The target is an HTH arsR-type domain-containing protein from bacteria.

Target sequence: MSDKLLESQAAVFKALGHPSRLLMVKALAGGERCVCELRTLVGADMSTVSKHLTVLKNAGVVEADRRGNNIYYRLVLTCLSGVFTCLDADSRCPGVQRPGKCSCS

Starting minibinder: SLEEEFIEEAKEMMREMVEEAAEETGLLSDEHKDYLYDFLDDLIIKHVEKKGKFKDENDMFQEFAYAMLEGDDIIKEFIEELEEEEENQ

Predicted structure:
């Protein structure tokens, strides 16, 4: 049972381990979005965007909801907002080497 | 056309999804894959037939995203049935 939990948790991190997927999840932390908004955000073709969203859905990170002709996605693992807050604080000190002090937590 | 683009892109992605599932599970024989390819091809055609003509690229992409969700569910359900058959043996 603990092995299944760790596998599930590892799958979440694997799903986040792509810049395009991470970008979409960060956007969804701010609220649900239709699939066209997510495509515009990523700037990739529809097959690539759809595959990324399927990876995120299968990992339990996001959920899809069809509303008429539109598909909306929402963040299910809302706890990830805290992770992004932490990472964003670090990214305010961007680059590999910076002359000043970083205030990341 | 948008309809031709939809069909080509959806077929390619559905085949990738089947191949990935086969690699991950080890449960899909060549015969199983051929069945899924045919079933998913039919599903793709039905999406185009139901729409008739896409209004624009956004309309096509919305339908594409829906088709991919259905295809993923179909592949997962098929694999679950195979797992049940294996357990009954």

Every structure and binding effect described here is a computational prediction, and none has been measured.

## Mutant 1: E5Y, F64V, D72Q

In the starting binder, E5 on helix 1 grazes target M46. On helix 3, F64 rests against target M46, S47 and S50, while D72 touches target T54 and hydrogen-bonds to target N58.

Per the predictions, the trio appears to compromise binding severely, so the starting design remains the parent. The mutant cannot be placed on the target with confidence, which leaves no contacts to interpret and no way to single out a culprit.

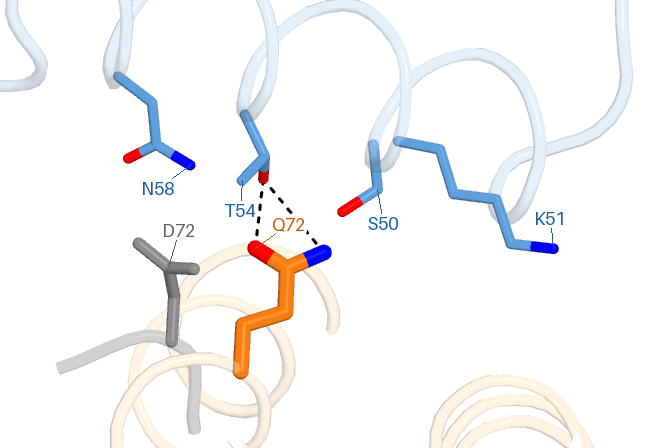
D72Q, with the old side chain in gray, the new one in orange, and target S50, K51, T54 and N58 in blue. Each close-up shows one of several predicted models, with close polar atoms joined by dashes; some don't hold up in repeat predictions, and the text doesn't count them.

## Mutant 2: F61I

Binder F61, on helix 3, covers a largely nonpolar patch formed by target V35, C36, R39, M46 and V49.

Put simply, F61I is predicted to leave the binder sticking about as well as before, and it is not kept. Isoleucine holds the same patch except for target V49, and binder Q62 picks up target V35. The site apparently does not require an aromatic ring.

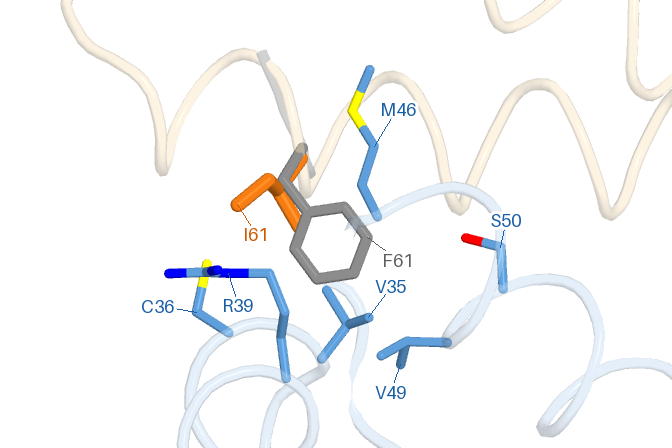
F61I beside target V35, C36, R39, M46 and V49.

## Mutant 3: M60Q

Binder M60, also on helix 3, leans on target M46.

Judged against the parent, M60Q confers improved predicted binding, and this mutant becomes the new parent. Glutamine still lies against target M46, and binder Y66 gains a hydrogen bond to target R66. A polar amide may suit a partly exposed position better than methionine, though the local contacts show no clear cause.

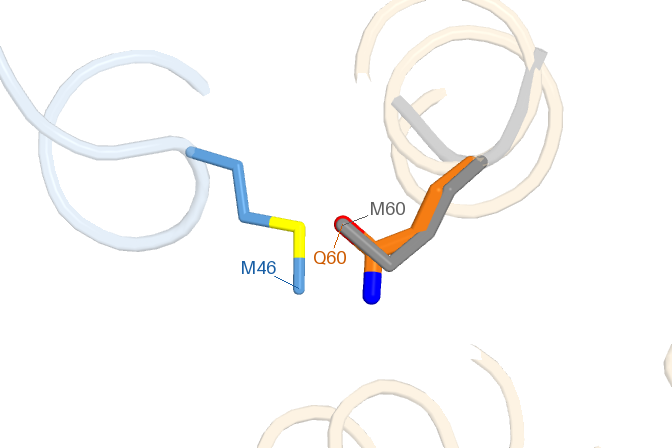
M60Q next to target M46.

## Mutant 4: E20K, Q62K, F64Y

Binder E20, on helix 1, forms a salt bridge with target K51. Binder Q62 touches target C36 and hydrogen-bonds to target N70 and the backbone of I71, while binder F64 sits on target M46, S47 and S50.

In the model, these mutations appear to compromise binding, and they are dropped. K20 has no stable partner, K62 loses the backbone hydrogen bond, and Y64 keeps the old ring's neighbours. Losses elsewhere include the salt bridge from binder E63 to target R66. Putting a lysine near target K51 is plausibly unfavorable, but any of the mutations could contribute.

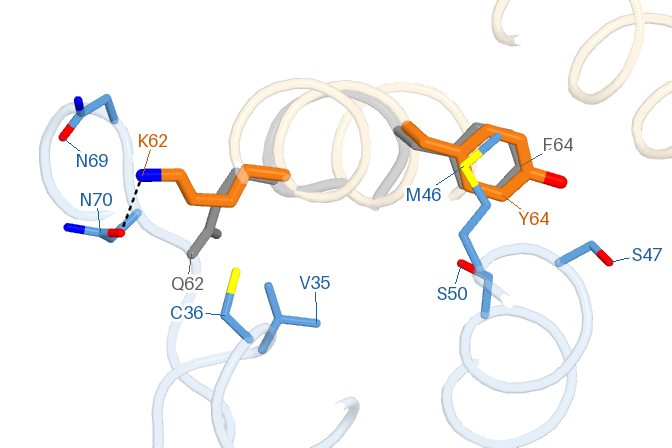
Q62K and F64Y with target C36, M46, S47, S50 and N70.

## Mutant 5: L69I

Binder L69, further along helix 3, contacts target K57 and A64.

In short, the L69I binder is expected to hold on much as before, so the parent stays. Isoleucine only skims target K57, A64, I71 and Y73. Since looser contact costs nothing evident, close packing here probably contributes little.

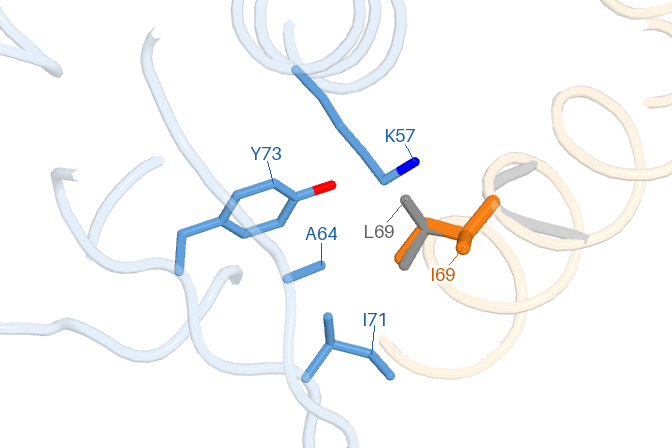
L69I among target K57, A64, I71 and Y73.

## Mutant 6: F61E

This puts a carboxylate where binder F61 lies across target V35, C36, R39, M46 and V49.

Relative to the parent, F61E confers greatly diminished predicted binding and is discarded. Glutamate forms a salt bridge with target R39 and still touches M46, but leaves V35, C36 and V49. Hydrogen bonds from binder E9 to target S47 and binder Q62 to target N70 also disappear. The new charge pair evidently cannot make up for uncovering the nonpolar patch.

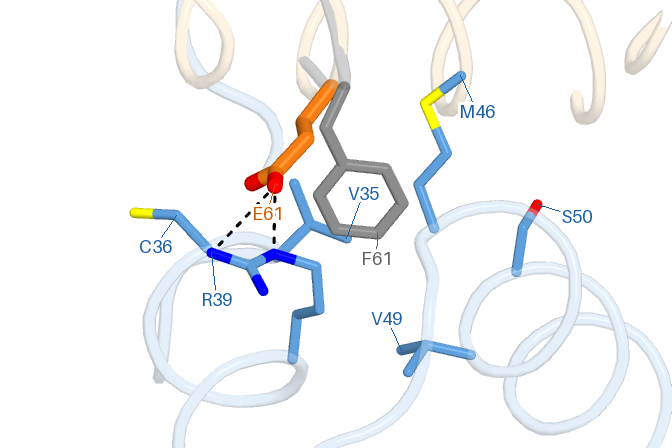
F61E with target V35, C36, R39, M46 and V49.

## Mutant 7: F64H

Histidine replaces the phenyl ring of binder F64, which rests on target M46, S47 and S50.

Per the calculation, F64H appears to compromise binding badly, and the parent is unchanged. Histidine keeps target M46 and hydrogen-bonds to S50, but no longer packs against the serines. Binder Y66 also loses its hydrogen bond to target R66. This surface seems to favor broad nonpolar coverage, even though it offers hydroxyls as partners.

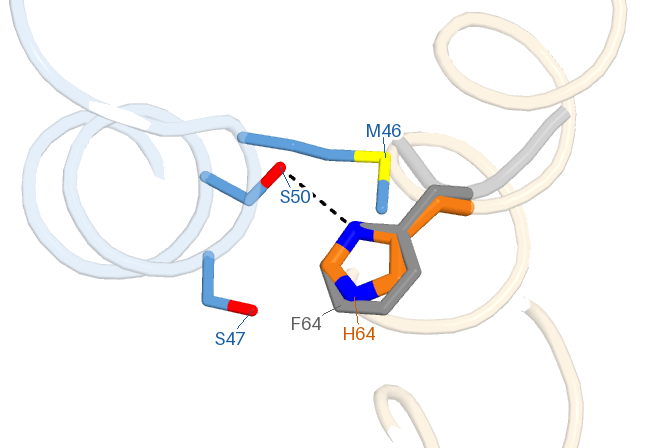
F64H against target M46, S47 and S50.

## Mutant 8: F61M

Here a flexible thioether side chain replaces binder F61 on the patch of target V35, C36, R39, M46 and V49.

Put simply, F61M is predicted to make the binder stick more tightly, and it joins M60Q in the parent. Methionine keeps all those neighbours except V49. Binder A65 gains target I71, although binder E63 loses its salt bridge to target R66. Isoleucine reaches the same patch residues without a benefit, so the gain may come from methionine's freedom to adapt its shape.

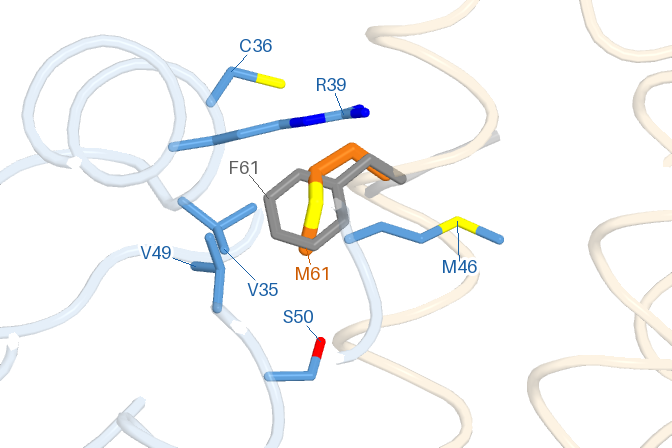
F61M beside target V35, C36, R39, M46 and V49.

## Mutant 9: E20F, A65F, D72P

In this parent, binder E20 only brushes target K51, and binder D72 only brushes target K57 and N58. The small binder A65, on helix 3, sits against target V35 and I71.

Judged against the parent, the combination confers much weaker computed binding and is rejected. F20 and P72 make no lasting contact. F65 reaches target V35, M46, V49, S50 and L53, while binder helix 1 loses packing against target M46 and S50. The bulky ring may shift the binder, and proline probably disturbs helix 3, but these effects cannot be separated.

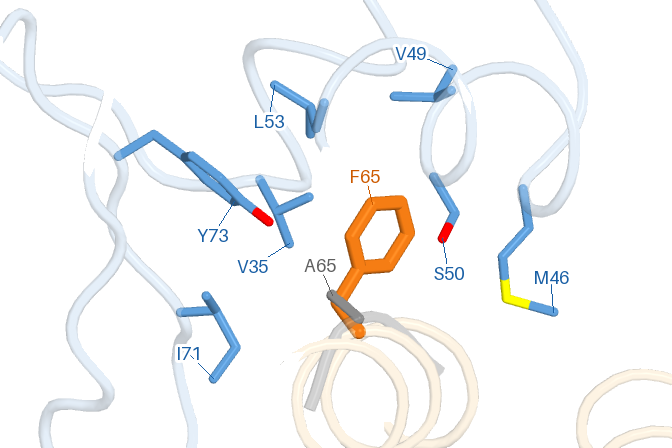
A65F among target V35, M46, V49, S50, L53 and I71.

## Mutant 10: E9T

Binder E9, on helix 1, lies along target M46 and hydrogen-bonds to target S47.

Per the model, E9T appears to weaken binding, so E9 stays. Threonine touches both residues but makes no hydrogen bond, and the one from binder K76 to target N58 goes too. The shorter side chain likely cannot position an acceptor as glutamate does.

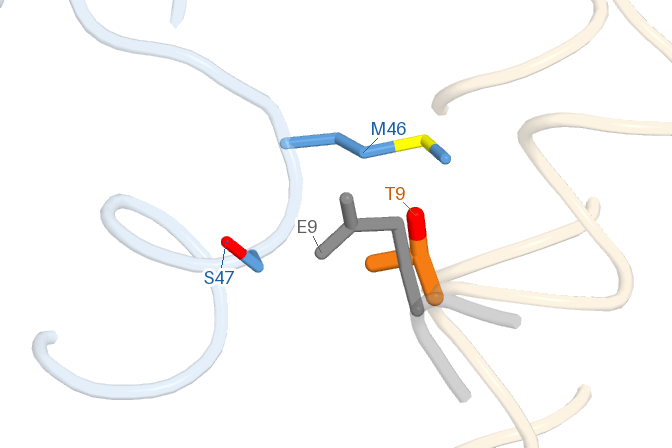
E9T next to target M46 and S47.

## Mutant 11: M61Y

Tyrosine replaces binder M61, which contacts target V35, C36, R39 and M46.

In plain terms, M61Y is predicted to make the binder stick far less tightly, and methionine is retained. Tyrosine hydrogen-bonds to target R39 and keeps M46, but loses V35 and C36. As with glutamate, a polar tip seems to draw the side chain toward the arginine at the expense of nonpolar packing.

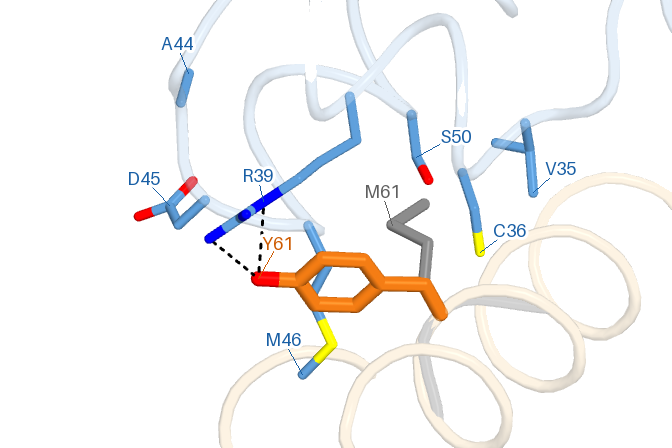
M61Y with target V35, C36, R39 and M46.

## Mutant 12: E9V

Valine takes the place of binder E9, which touches target M46 and accepts a hydrogen bond from target S47.

Compared with the parent, E9V confers diminished predicted binding and is not carried forward. Valine contacts only target M46, and binder M13 shifts from target S50 to S47. Both threonine and valine lose the hydrogen bond, suggesting that it matters. Both are also β-branched, which may make helix 1 less stable.

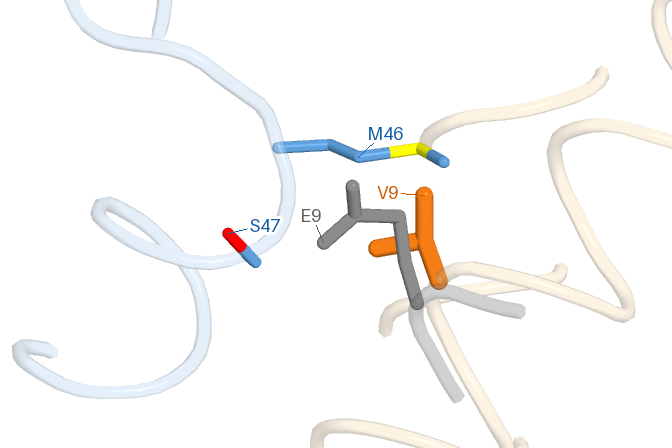
E9V beside target M46 and S47.

## Mutant 13: K76N

Binder K76, on helix 3, hydrogen-bonds to target N58 but sits near the like charge of target K57.

Per the predictions, K76N appears to be neutral, and the parent keeps its lysine. Asparagine makes only glancing contact with target N58. Losing a hydrogen bond and relieving a repulsion may roughly cancel, or both may be minor.

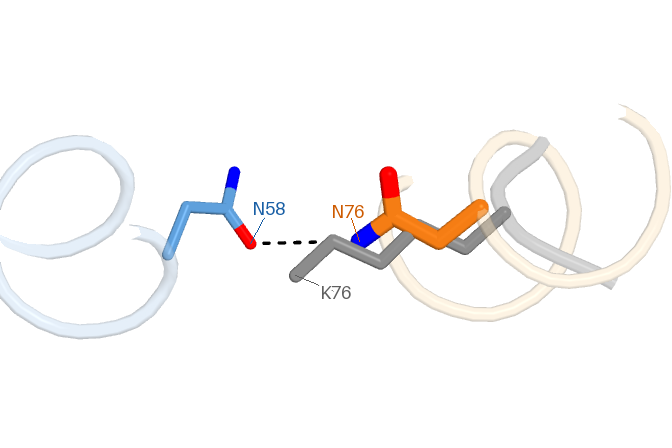
K76N near target N58.

## Mutant 14: M61I, E63D, D72E

All three positions are on binder helix 3. M61 covers target V35, C36, R39 and M46, whereas E63 just reaches target R66 and D72 just reaches target K57 and N58.

Put simply, the set is expected to loosen the binder's grip, and it is dropped. I61 covers the patch plus target V49, D63 has no steady partner, and E72 forms a salt bridge with target K57. Binder K76 loses its hydrogen bond to target N58. The earlier single mutants favor methionine over isoleucine, so M61I is a plausible contributor, though it is not isolated here.

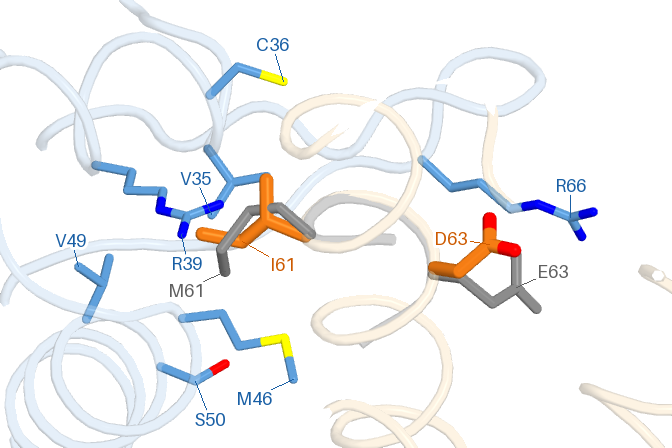
M61I and E63D with target V35, C36, R39, M46, V49 and R66.

## Mutant 15: Q60L, A65F, L69Q

Along binder helix 3, Q60 touches target M46, A65 touches target V35 and I71, and L69 touches target K57, A64 and I71.

Judged against the parent, these mutations confer sharply reduced binding in the model, and none is kept. L60 stays on target M46, while Q69 keeps target K57 and hydrogen-bonds to target Y73. F65 again reaches target V35, M46, V49, S50 and L53, and binder N58 and Q62 come off target C36. Both mutants containing A65F lose packing elsewhere, which suggests crowding, but each carries other mutations.

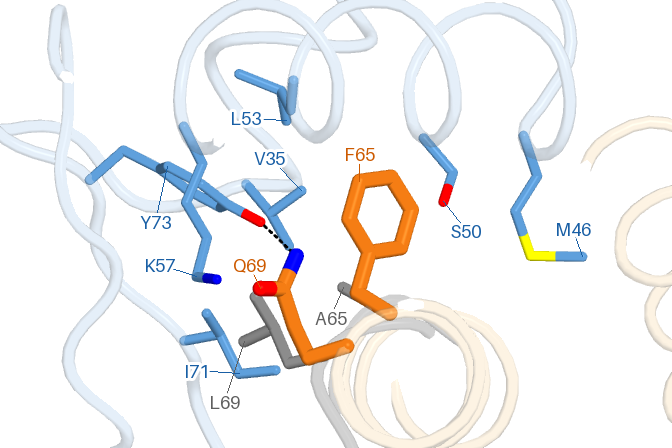
A65F and L69Q among target V35, M46, L53, K57, I71 and Y73.

## Mutant 16: F6M

Binder F6, on helix 1, has only marginal contact with target M46.

Per the calculation, F6M appears to compromise binding, so F6 remains. Methionine touches target M46 just as lightly, and the contacts do not explain the result. The ring might help support the binder's own fold.

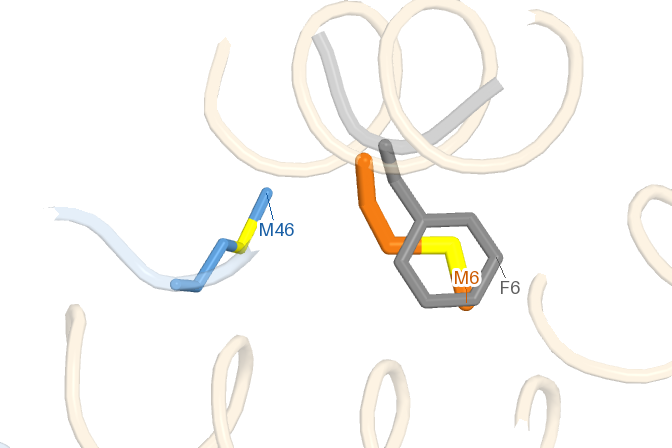
F6M near target M46.

## Mutant 17: E20V

Binder E20 makes only slight contact with target K51 in the current parent.

In short, E20V is predicted to leave binding about where it was, and it is not adopted. Valine has no persistent contact with the target. This glutamate therefore seems dispensable, at least in this background.

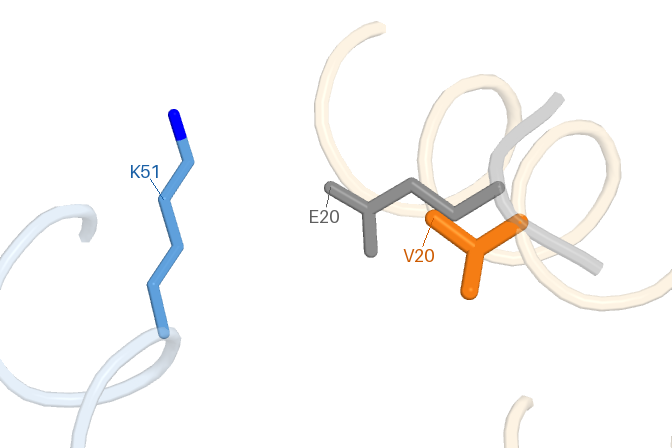
E20V near target K51.

## Mutant 18: F64Y

Tested alone this time, F64Y adds a hydroxyl to the binder ring lying on target M46, S47 and S50.

Relative to the parent, it confers diminished predicted binding, and phenylalanine stays. Tyrosine keeps the same neighbours, but binder M13 loses target S50, as it does in mutant 4. The hydroxyl may crowd nearby side chains or be costly to bury. Together with histidine, this points to a preference for a nonpolar ring.

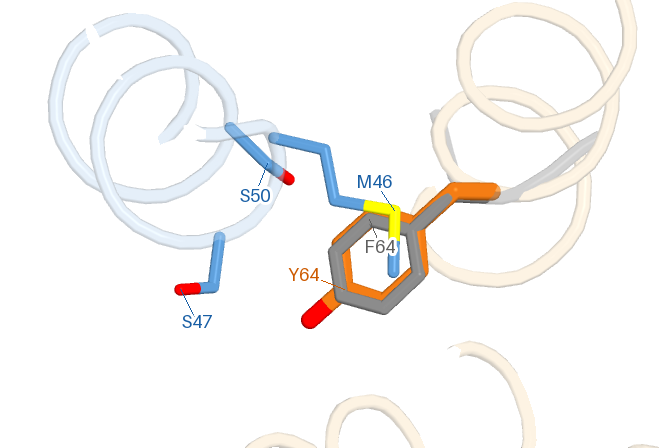
F64Y against target M46, S47 and S50.

## Mutant 19: M13L, N58D, L69I

Binder M13, on helix 1, rests on target S50 and K51. On helix 3, binder N58 touches target C36, and binder L69 touches target K57, A64 and I71.

Per the model, the combination appears to boost binding, and it becomes the parent. L13 lies against target S47 and K51, D58 keeps target C36, and I69 only skims its neighbours. Packing also appears between binder M68 and target S50, binder D72 and target T54, and binder K76 and target N58, so helix 3 may be seated better. L69I is neutral on an earlier parent, which hints at the other mutations, but neither is tested alone.

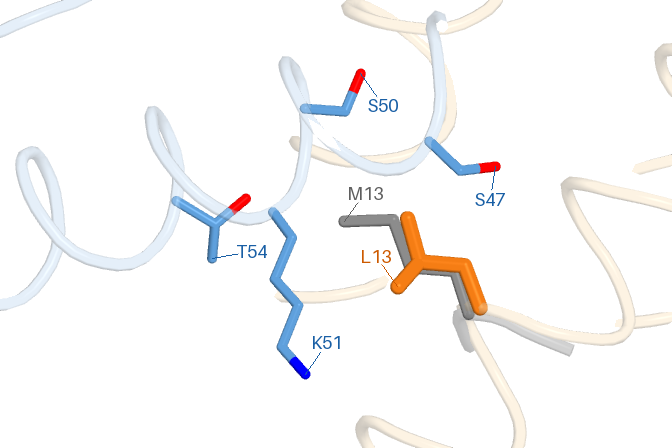
M13L with target S47, S50, K51 and T54.

## The resulting design

Mutant 19 is the best design overall. It carries M13L, N58D, M60Q, F61M and L69I, and its predicted binding is far better than that of the starting design.

Final sequence: SLEEEFIEEAKELMREMVEEAAEETGLLSDEHKDYLYDFLDDLIIKHVEKKGKFKDEDDQMQEFAYAMIEGDDIIKEFIEELEEEEENQ

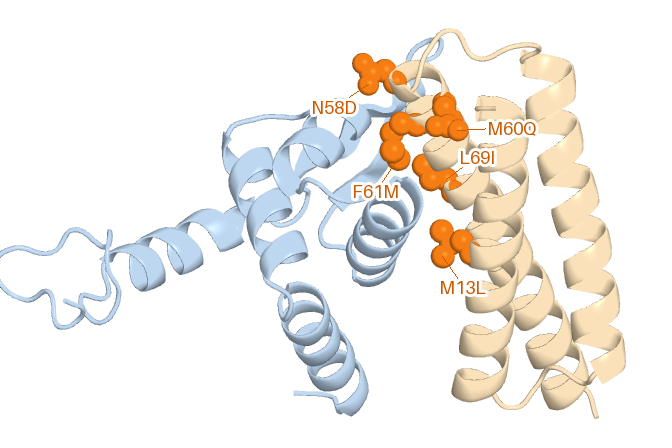
The final complex, with the target in pale blue, the binder in pale orange, and side chains that differ from the start as orange spheres.

## What this target wants

The predictions favor a nonpolar core on binder helix 3. Position 61 should cover target V35, C36, R39 and M46. Methionine does best, phenylalanine and isoleucine come next, and glutamate and tyrosine do poorly despite their new bonds to target R39. Binder position 64 favors phenylalanine over tyrosine and especially histidine for covering target M46, S47 and S50. Keeping binder A65 small and avoiding proline at 72 look prudent, although that evidence comes only from combined mutations.

Around this core, the models favor glutamine over methionine at binder position 60, phenylalanine over methionine at 6, and glutamate at 9, where short β-branched residues lose the hydrogen bond to target S47. Binder L13, D58 and I69 are favored as a set. The final model also links binder E16 to target K51, binder Q62 to target N70 and I71, binder Y66 to target R66, and binder D72 to target N58, though no single mutant tests these.

Binder positions 20, 69 and 76 tolerate the single substitutions tried and look like the safest places to vary. Above all, the predictions argue against giving up nonpolar packing at binder positions 61 and 64 to gain a hydrogen bond or salt bridge.